Nanobody design against the nucleoid-associated protein DCK95_05025

The target was the nucleoid-associated protein DCK95_05025 from Anaerolineae.

Target sequence: MARGQKGLMDSENLMGQMREMQEHLKVAQKELEKEEISADVRGGAIKITFTGAQECKSVEIDPELLKTLDAAALEGLMMDVINKGLDRVRKHTMKKLGPISGMGR

Starting nanobody, numbered sequentially along the chain: QVQLQESGGGLVQAGDSLRLSCAASGRNISILQMGWFRQAPGKEREFVAGIIWNDGITHYADFVKGRFTISRDNVKNTVYLQMNSLKPEDTAVYYCAAVIVGLIGGLLIVSLYWGQGTQVTVSS

All structures and binding effects described here were computed, and none was tested by experiment.

Step 1 changed the binder's Leu32 to Arg, Gln33 to Val and Gly106 to Ala. The variant was predicted to bind far less tightly than the starting design, which remained the baseline. Binder Leu32 had rested against target Met21, Gln33 had hydrogen-bonded to the backbone of target Met9, and the Gly106 backbone had bonded to target Gln29. The variant could not be placed reliably, so a poor match between charged arginine and nonpolar methionine was only one possible cause.

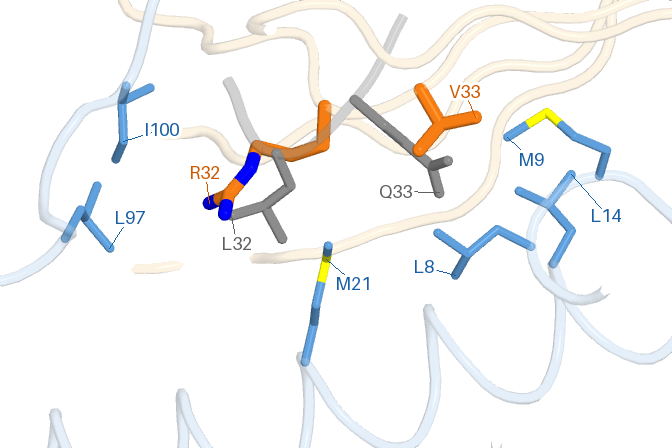
Gln33 to Val and Leu32 to Arg near target Leu8, Met9 and Met21, with old side chains gray, new ones orange and target residues blue. Dashes in these pictures mark polar contacts in a single prediction; the text follows the consensus of the predictions, so the two can differ.

Step 2 substituted Ile31 to Phe, Asn54 to Pro, Ala97 to Pro and Leu112 to Met. The modeled complex was much less stable, with no dependable arrangement. Binder Ile31 and Asn54 had lain by target Ser101, Ala97 against target Met9, and Leu112 against target Leu14 and Met18. Two new prolines may have distorted the backbone that presented these residues.

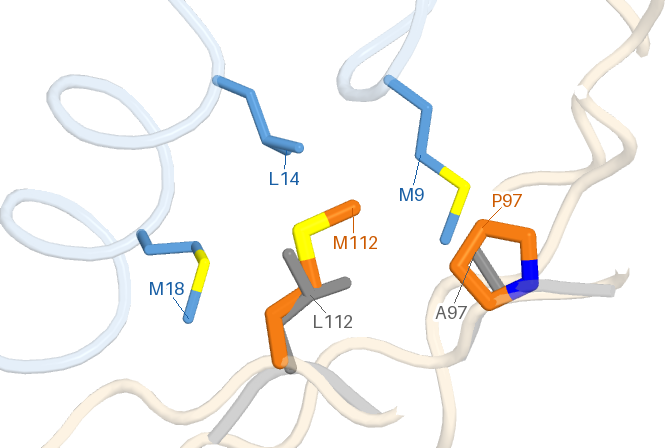
Leu112 to Met and Ala97 to Pro, overlaid on the earlier pose beside target Met9, Leu14 and Met18.

Step 3 changed Val99 to Pro, Leu107 to Arg and Val110 to Leu, all in CDR3. The predicted effect was favorable, and all three entered the baseline. Pro99 exchanged target Met9 for Met18 while keeping Met21, and Leu110 also reached Met18, although its backbone bond to target Gln22 was lost. Arg107 only grazed target Gln29, as leucine had. Better coverage of the helix's methionines may have helped, as may a new salt bridge between binder Asp55 and target Arg105.

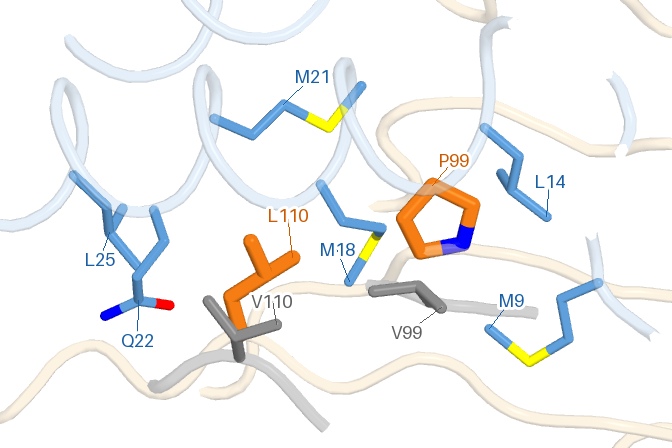
Val110 to Leu and Val99 to Pro with target Met18, Met21 and Gln22.

Step 4 combined Asn28 to Ser, Ile52 to Val, Gly106 to Glu and Leu108 to Pro. Predicted association deteriorated sharply, leaving no credible binding geometry. Asn28 and Ile52 had been marginal contacts, but the backbones of Gly106 and Leu108 had both bonded to target Gln29, and Leu108 had covered target Leu25 and Leu32. Proline lacks a backbone NH and leucine's reach, so it could have disturbed both interactions.

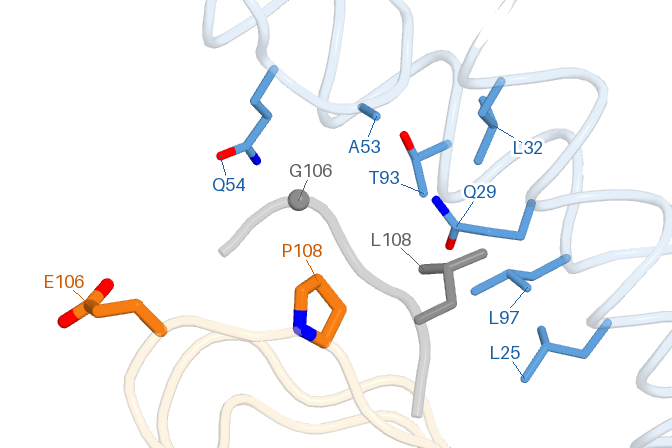
Leu108 to Pro and Gly106 to Glu, overlaid on the earlier pose near target Leu25, Gln29 and Leu32.

Step 5 introduced Asn54 to Gln, Val101 to Met, Gly106 to Leu and Leu110 to Met. Binding was expected to fall steeply. Binder Val101 had met target Leu25 and Leu97, Leu110 had met target Met18, Met21 and Gln22, and the other two had supplied hydrogen bonds. Longer side chains may have crowded the site, but the new structure was too uncertain to tell.

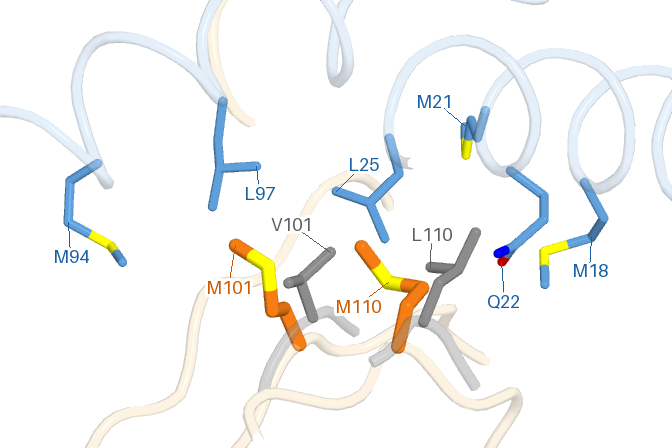
Leu110 to Met and Val101 to Met, overlaid on the earlier pose near target Met18, Met21, Leu25 and Leu97.

Step 6 changed Asp55 to Ile, Arg107 to Lys and Leu108 to Thr. This variant was predicted to bind less tightly than the baseline. It sat differently, with Lys107 forming a salt bridge to target Glu33 and Thr108 bonding to target Gln29 and Ala53. These polar contacts apparently did not make up for losing the salt bridge to target Arg105 and the hydrophobic contact with target Leu25 and Leu32.

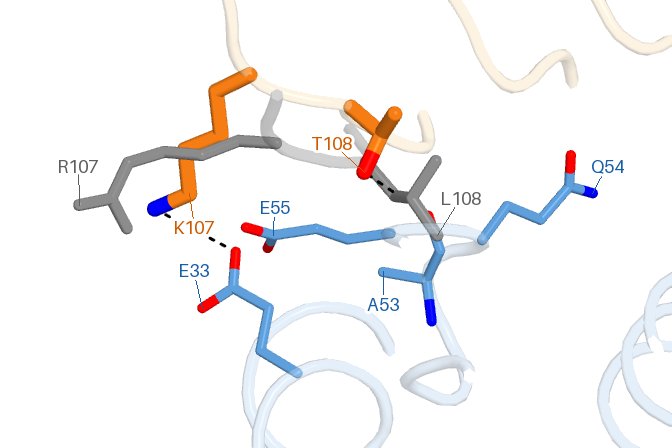
Leu108 to Thr and Arg107 to Lys near target Glu33 and Ala53, with the old binder overlaid on the new pose.

Step 7 brought together Ser30 to Trp, Pro99 to Tyr and Leu108 to Thr. The computed complex was far less stable, and its geometry was unresolved. Threonine again removed the leucine facing target Leu25 and Leu32. The two aromatics may also have been too large for sites beside target Met94 and Leu97 and against target Met18 and Met21.

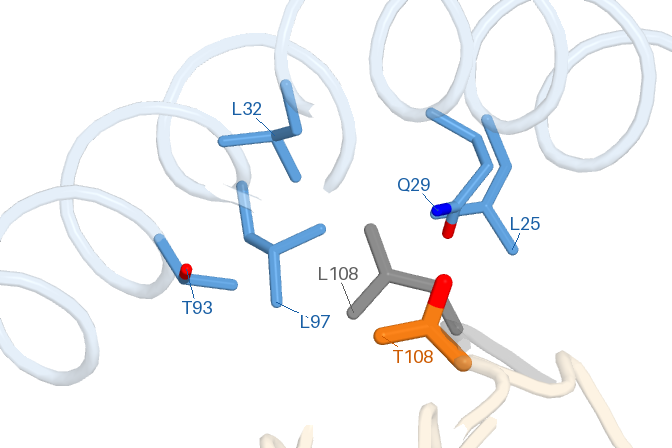
Leu108 to Thr, overlaid on the earlier pose near target Leu25, Gln29 and Leu32.

Step 8 substituted Leu32 to Val, Ile52 to Asn and Leu110 to Thr in the binder. The prediction was strongly unfavorable and gave no trustworthy placement. Both leucines had touched target Met21, so shortening them, and making one polar, plausibly left that nonpolar surface poorly covered.

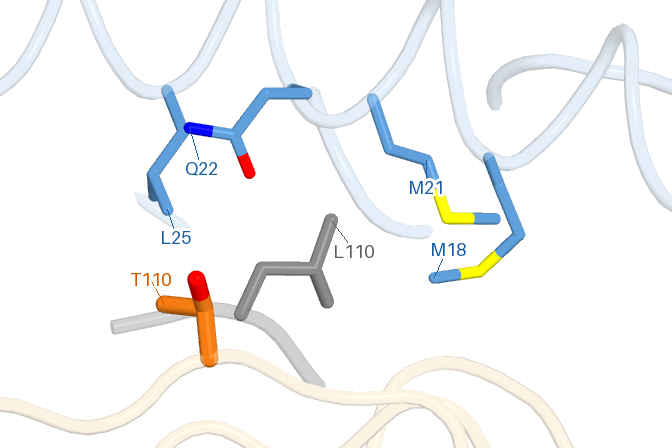
Leu110 to Thr, overlaid on the earlier pose near target Met18, Met21 and Gln22.

Step 9 changed the binder's Leu32 to Tyr, Gly106 to Leu and Leu108 to Phe. Modeled association seemed to deteriorate. Both backbone bonds to target Gln29 survived, Leu106 reached target Gln54 and Thr93, and Phe108 extended to target Lys96, Leu97 and Ile100. However, the binder shifted, Pro99 left target Met21, and Tyr32 lacked leucine's contact with target Ser101. The contacts alone did not clearly explain the decline.

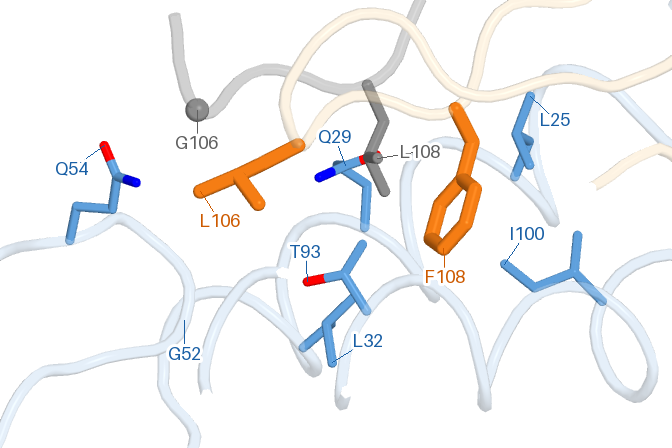
Leu108 to Phe and Gly106 to Leu with target Leu25, Gln29, Gln54 and Thr93.

Step 10 introduced Asn28 to Asp, Asn54 to Ser and Val101 to Ile. Binding was expected to rise, and this variant became the baseline. Where Asn28 had only brushed target Arg90, the negatively charged Asp28 formed a salt bridge. Ile101 kept target Leu25 and Leu97 and, one carbon larger, also reached Met21. Ser54 gave up a hydrogen bond to the backbone of target Gly98, so the gain more plausibly came from the other two substitutions, though neither was tested alone.

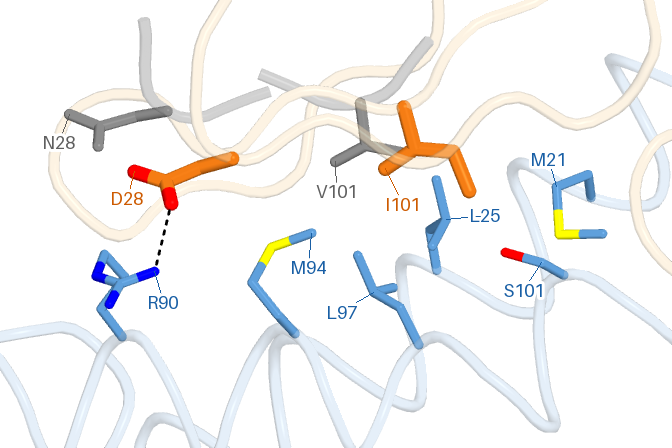
Val101 to Ile and Asn28 to Asp with target Met21, Leu25, Arg90 and Leu97.

Step 11 changed Ile101 to Leu, Leu110 to Ser and Ser111 to Leu. The variant was predicted to bind much less tightly than the baseline and had no well-defined position. Serine removed the nonpolar side chain covering target Met18 and Met21, a likely cost. Altered branching at binder position 101, against target Leu25 and Leu97, may have added to it.

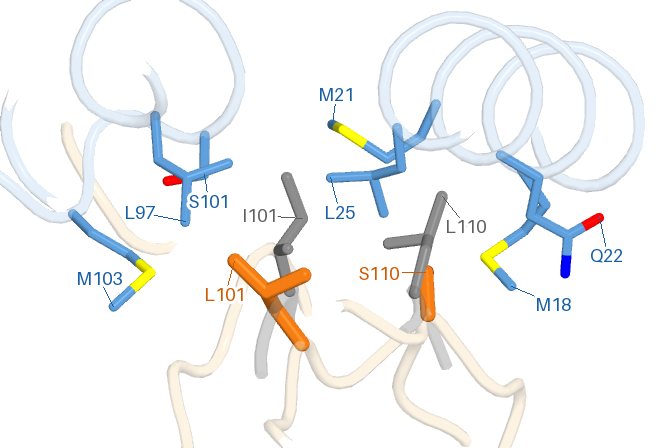
Ile101 to Leu and Leu110 to Ser with target Met18, Met21, Leu25 and Leu97.

Step 12 combined Ser30 to Ile, Ile52 to Val and Ile57 to Ser. The modeled complex was about equally stable, so the baseline was kept. Ile30 traded a hydrogen bond to target Ser101 for nonpolar contact with target Met94 and Met103, while binder Ile101 lost touch with target Leu97. These changes may have canceled out. The two CDR2 positions had little contact before or after.

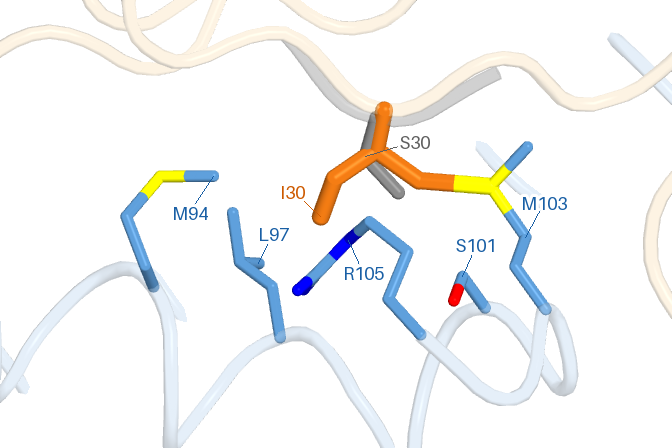
Ser30 to Ile with target Met94, Leu97, Ser101 and Met103.

Step 13 joined Ser30 to Ile with Gln33 to Gly, Leu103 to Tyr and Ser111 to Tyr. The computed effect was favorable, and all four were carried forward. Tyr103 kept leucine's contacts with target Arg90 and Thr93 and added hydrogen bonds to target Gln54 and the Gly52 backbone. Ile30 again lay against target Met94, Leu97 and Met103. Gly33 gave up target Met9 and Gln17, and Tyr111 stayed peripheral. Since Ile30 had belonged to a neutral set in step 12, Tyr103, with a ring for packing and a hydroxyl for the target loop, was a plausible but unproven source of the gain.

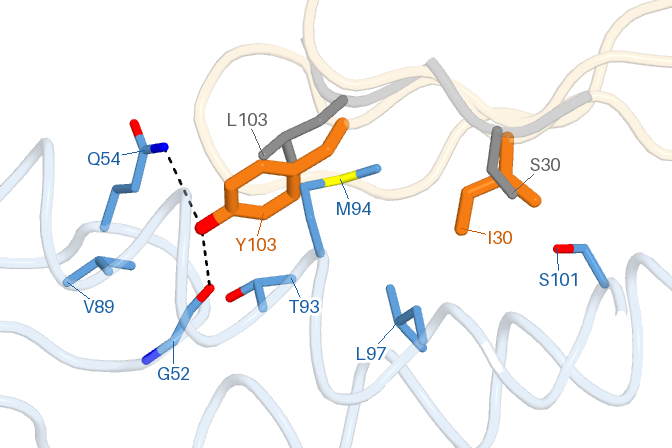
Leu103 to Tyr and Ser30 to Ile with target Gly52, Gln54, Thr93, Met94 and Leu97.

Step 14 changed the binder's Ile30 to Thr, Leu32 to Phe, Arg107 to Tyr and Leu112 to Arg. Predicted association deteriorated greatly, and no reliable complex emerged. Arginine put a charge where Leu112 had met target Leu14 and Met18, and threonine made the contact with target Met94 and Leu97 more polar. Either could have been costly, as could the larger ring beside target Met21.

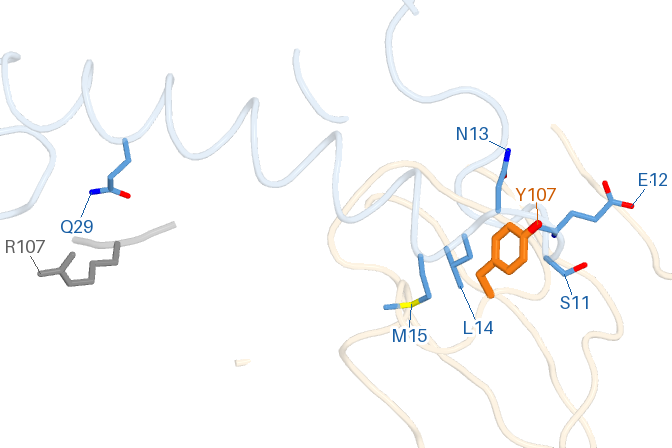
Arg107 to Tyr, overlaid on the earlier pose, with target Glu12, Leu14, Met15 and Gln29.

Step 15 substituted Ile51 to Leu, Pro99 to Met and Ile101 to Phe. Binding was expected to fall a long way. Ile51 had made no lasting contact, whereas Pro99 had touched target Met18 and Ile101 target Leu25. The variant's placement was uncertain, but limited room at these two CDR3 positions would also fit steps 5 and 7.

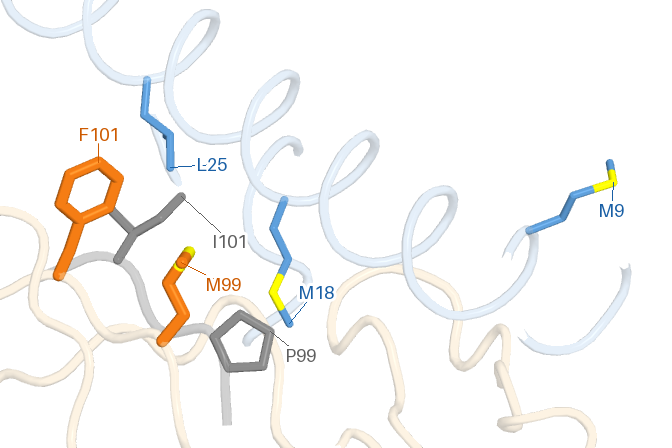
Pro99 to Met and Ile101 to Phe with target Met9, Met18 and Leu25.

Step 16 introduced Ile30 to Arg, Gly35 to His, Tyr103 to Lys and Gly105 to Met. The variant was predicted to bind far less tightly than the baseline, without a settled orientation. It removed the isoleucine facing target Met94 and Leu97 and the tyrosine bonded to target Gly52 and Gln54. Lysine near target Arg90 may also have been repelled, and the glycine replacements could not be judged separately.

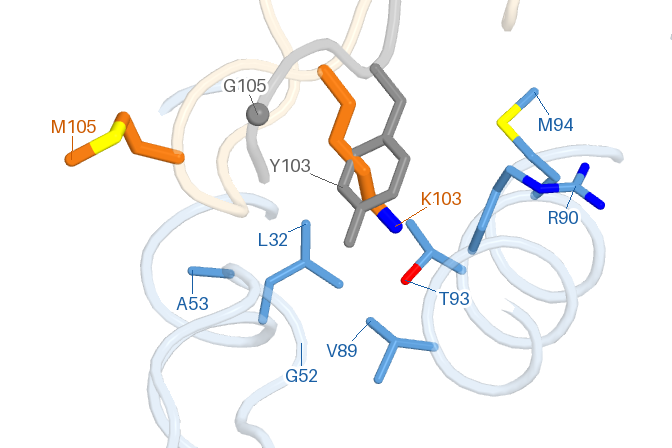
Tyr103 to Lys and Gly105 to Met, overlaid on the earlier pose near target Gly52, Ala53, Arg90 and Thr93.

The best design was that of step 13, which also carried the substitutions of steps 3 and 10. It had a confidently modeled interface and was predicted to bind far better than the start.

Final sequence: QVQLQESGGGLVQAGDSLRLSCAASGRDIIILGMGWFRQAPGKEREFVAGIIWSDGITHYADFVKGRFTISRDNVKNTVYLQMNSLKPEDTAVYYCAAPIIGYIGGRLILYLYWGQGTQVTVSS

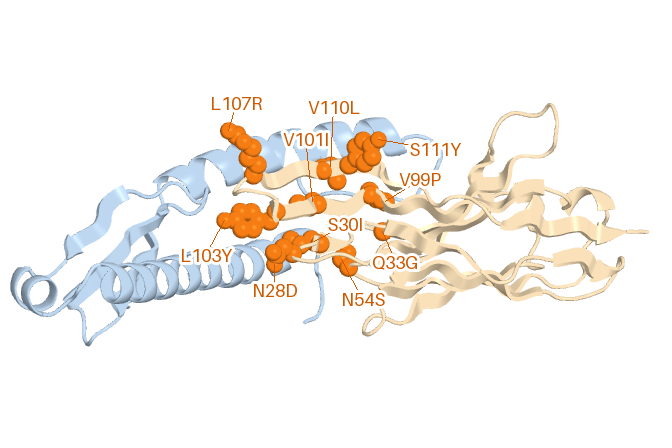
The whole final complex, with the target pale blue, the binder pale orange and side chains that differ from the start as orange spheres.

Overall, the predictions favored medium-sized nonpolar side chains against the target's methionine- and leucine-rich helices. Binder Leu32, Pro99, Ile101, Leu108, Leu110 and Leu112 covered the target face running from Leu14 to Leu32, while binder Ile30 covered target Met94, Leu97 and Met103. The favored polar contacts were an acid at binder position 28 for target Arg90, a tyrosine at 103 for target Gly52 and Gln54, and backbone hydrogen bonds from 106 and 108 to target Gln29. The predictions disfavored sets that put polar or charged residues at binder positions 32, 108, 110 or 112, methionine or aromatics at 99 or 101, proline at 108, or a side chain at 106. Every step changed several residues, so these preferences were patterns across variants rather than isolated effects.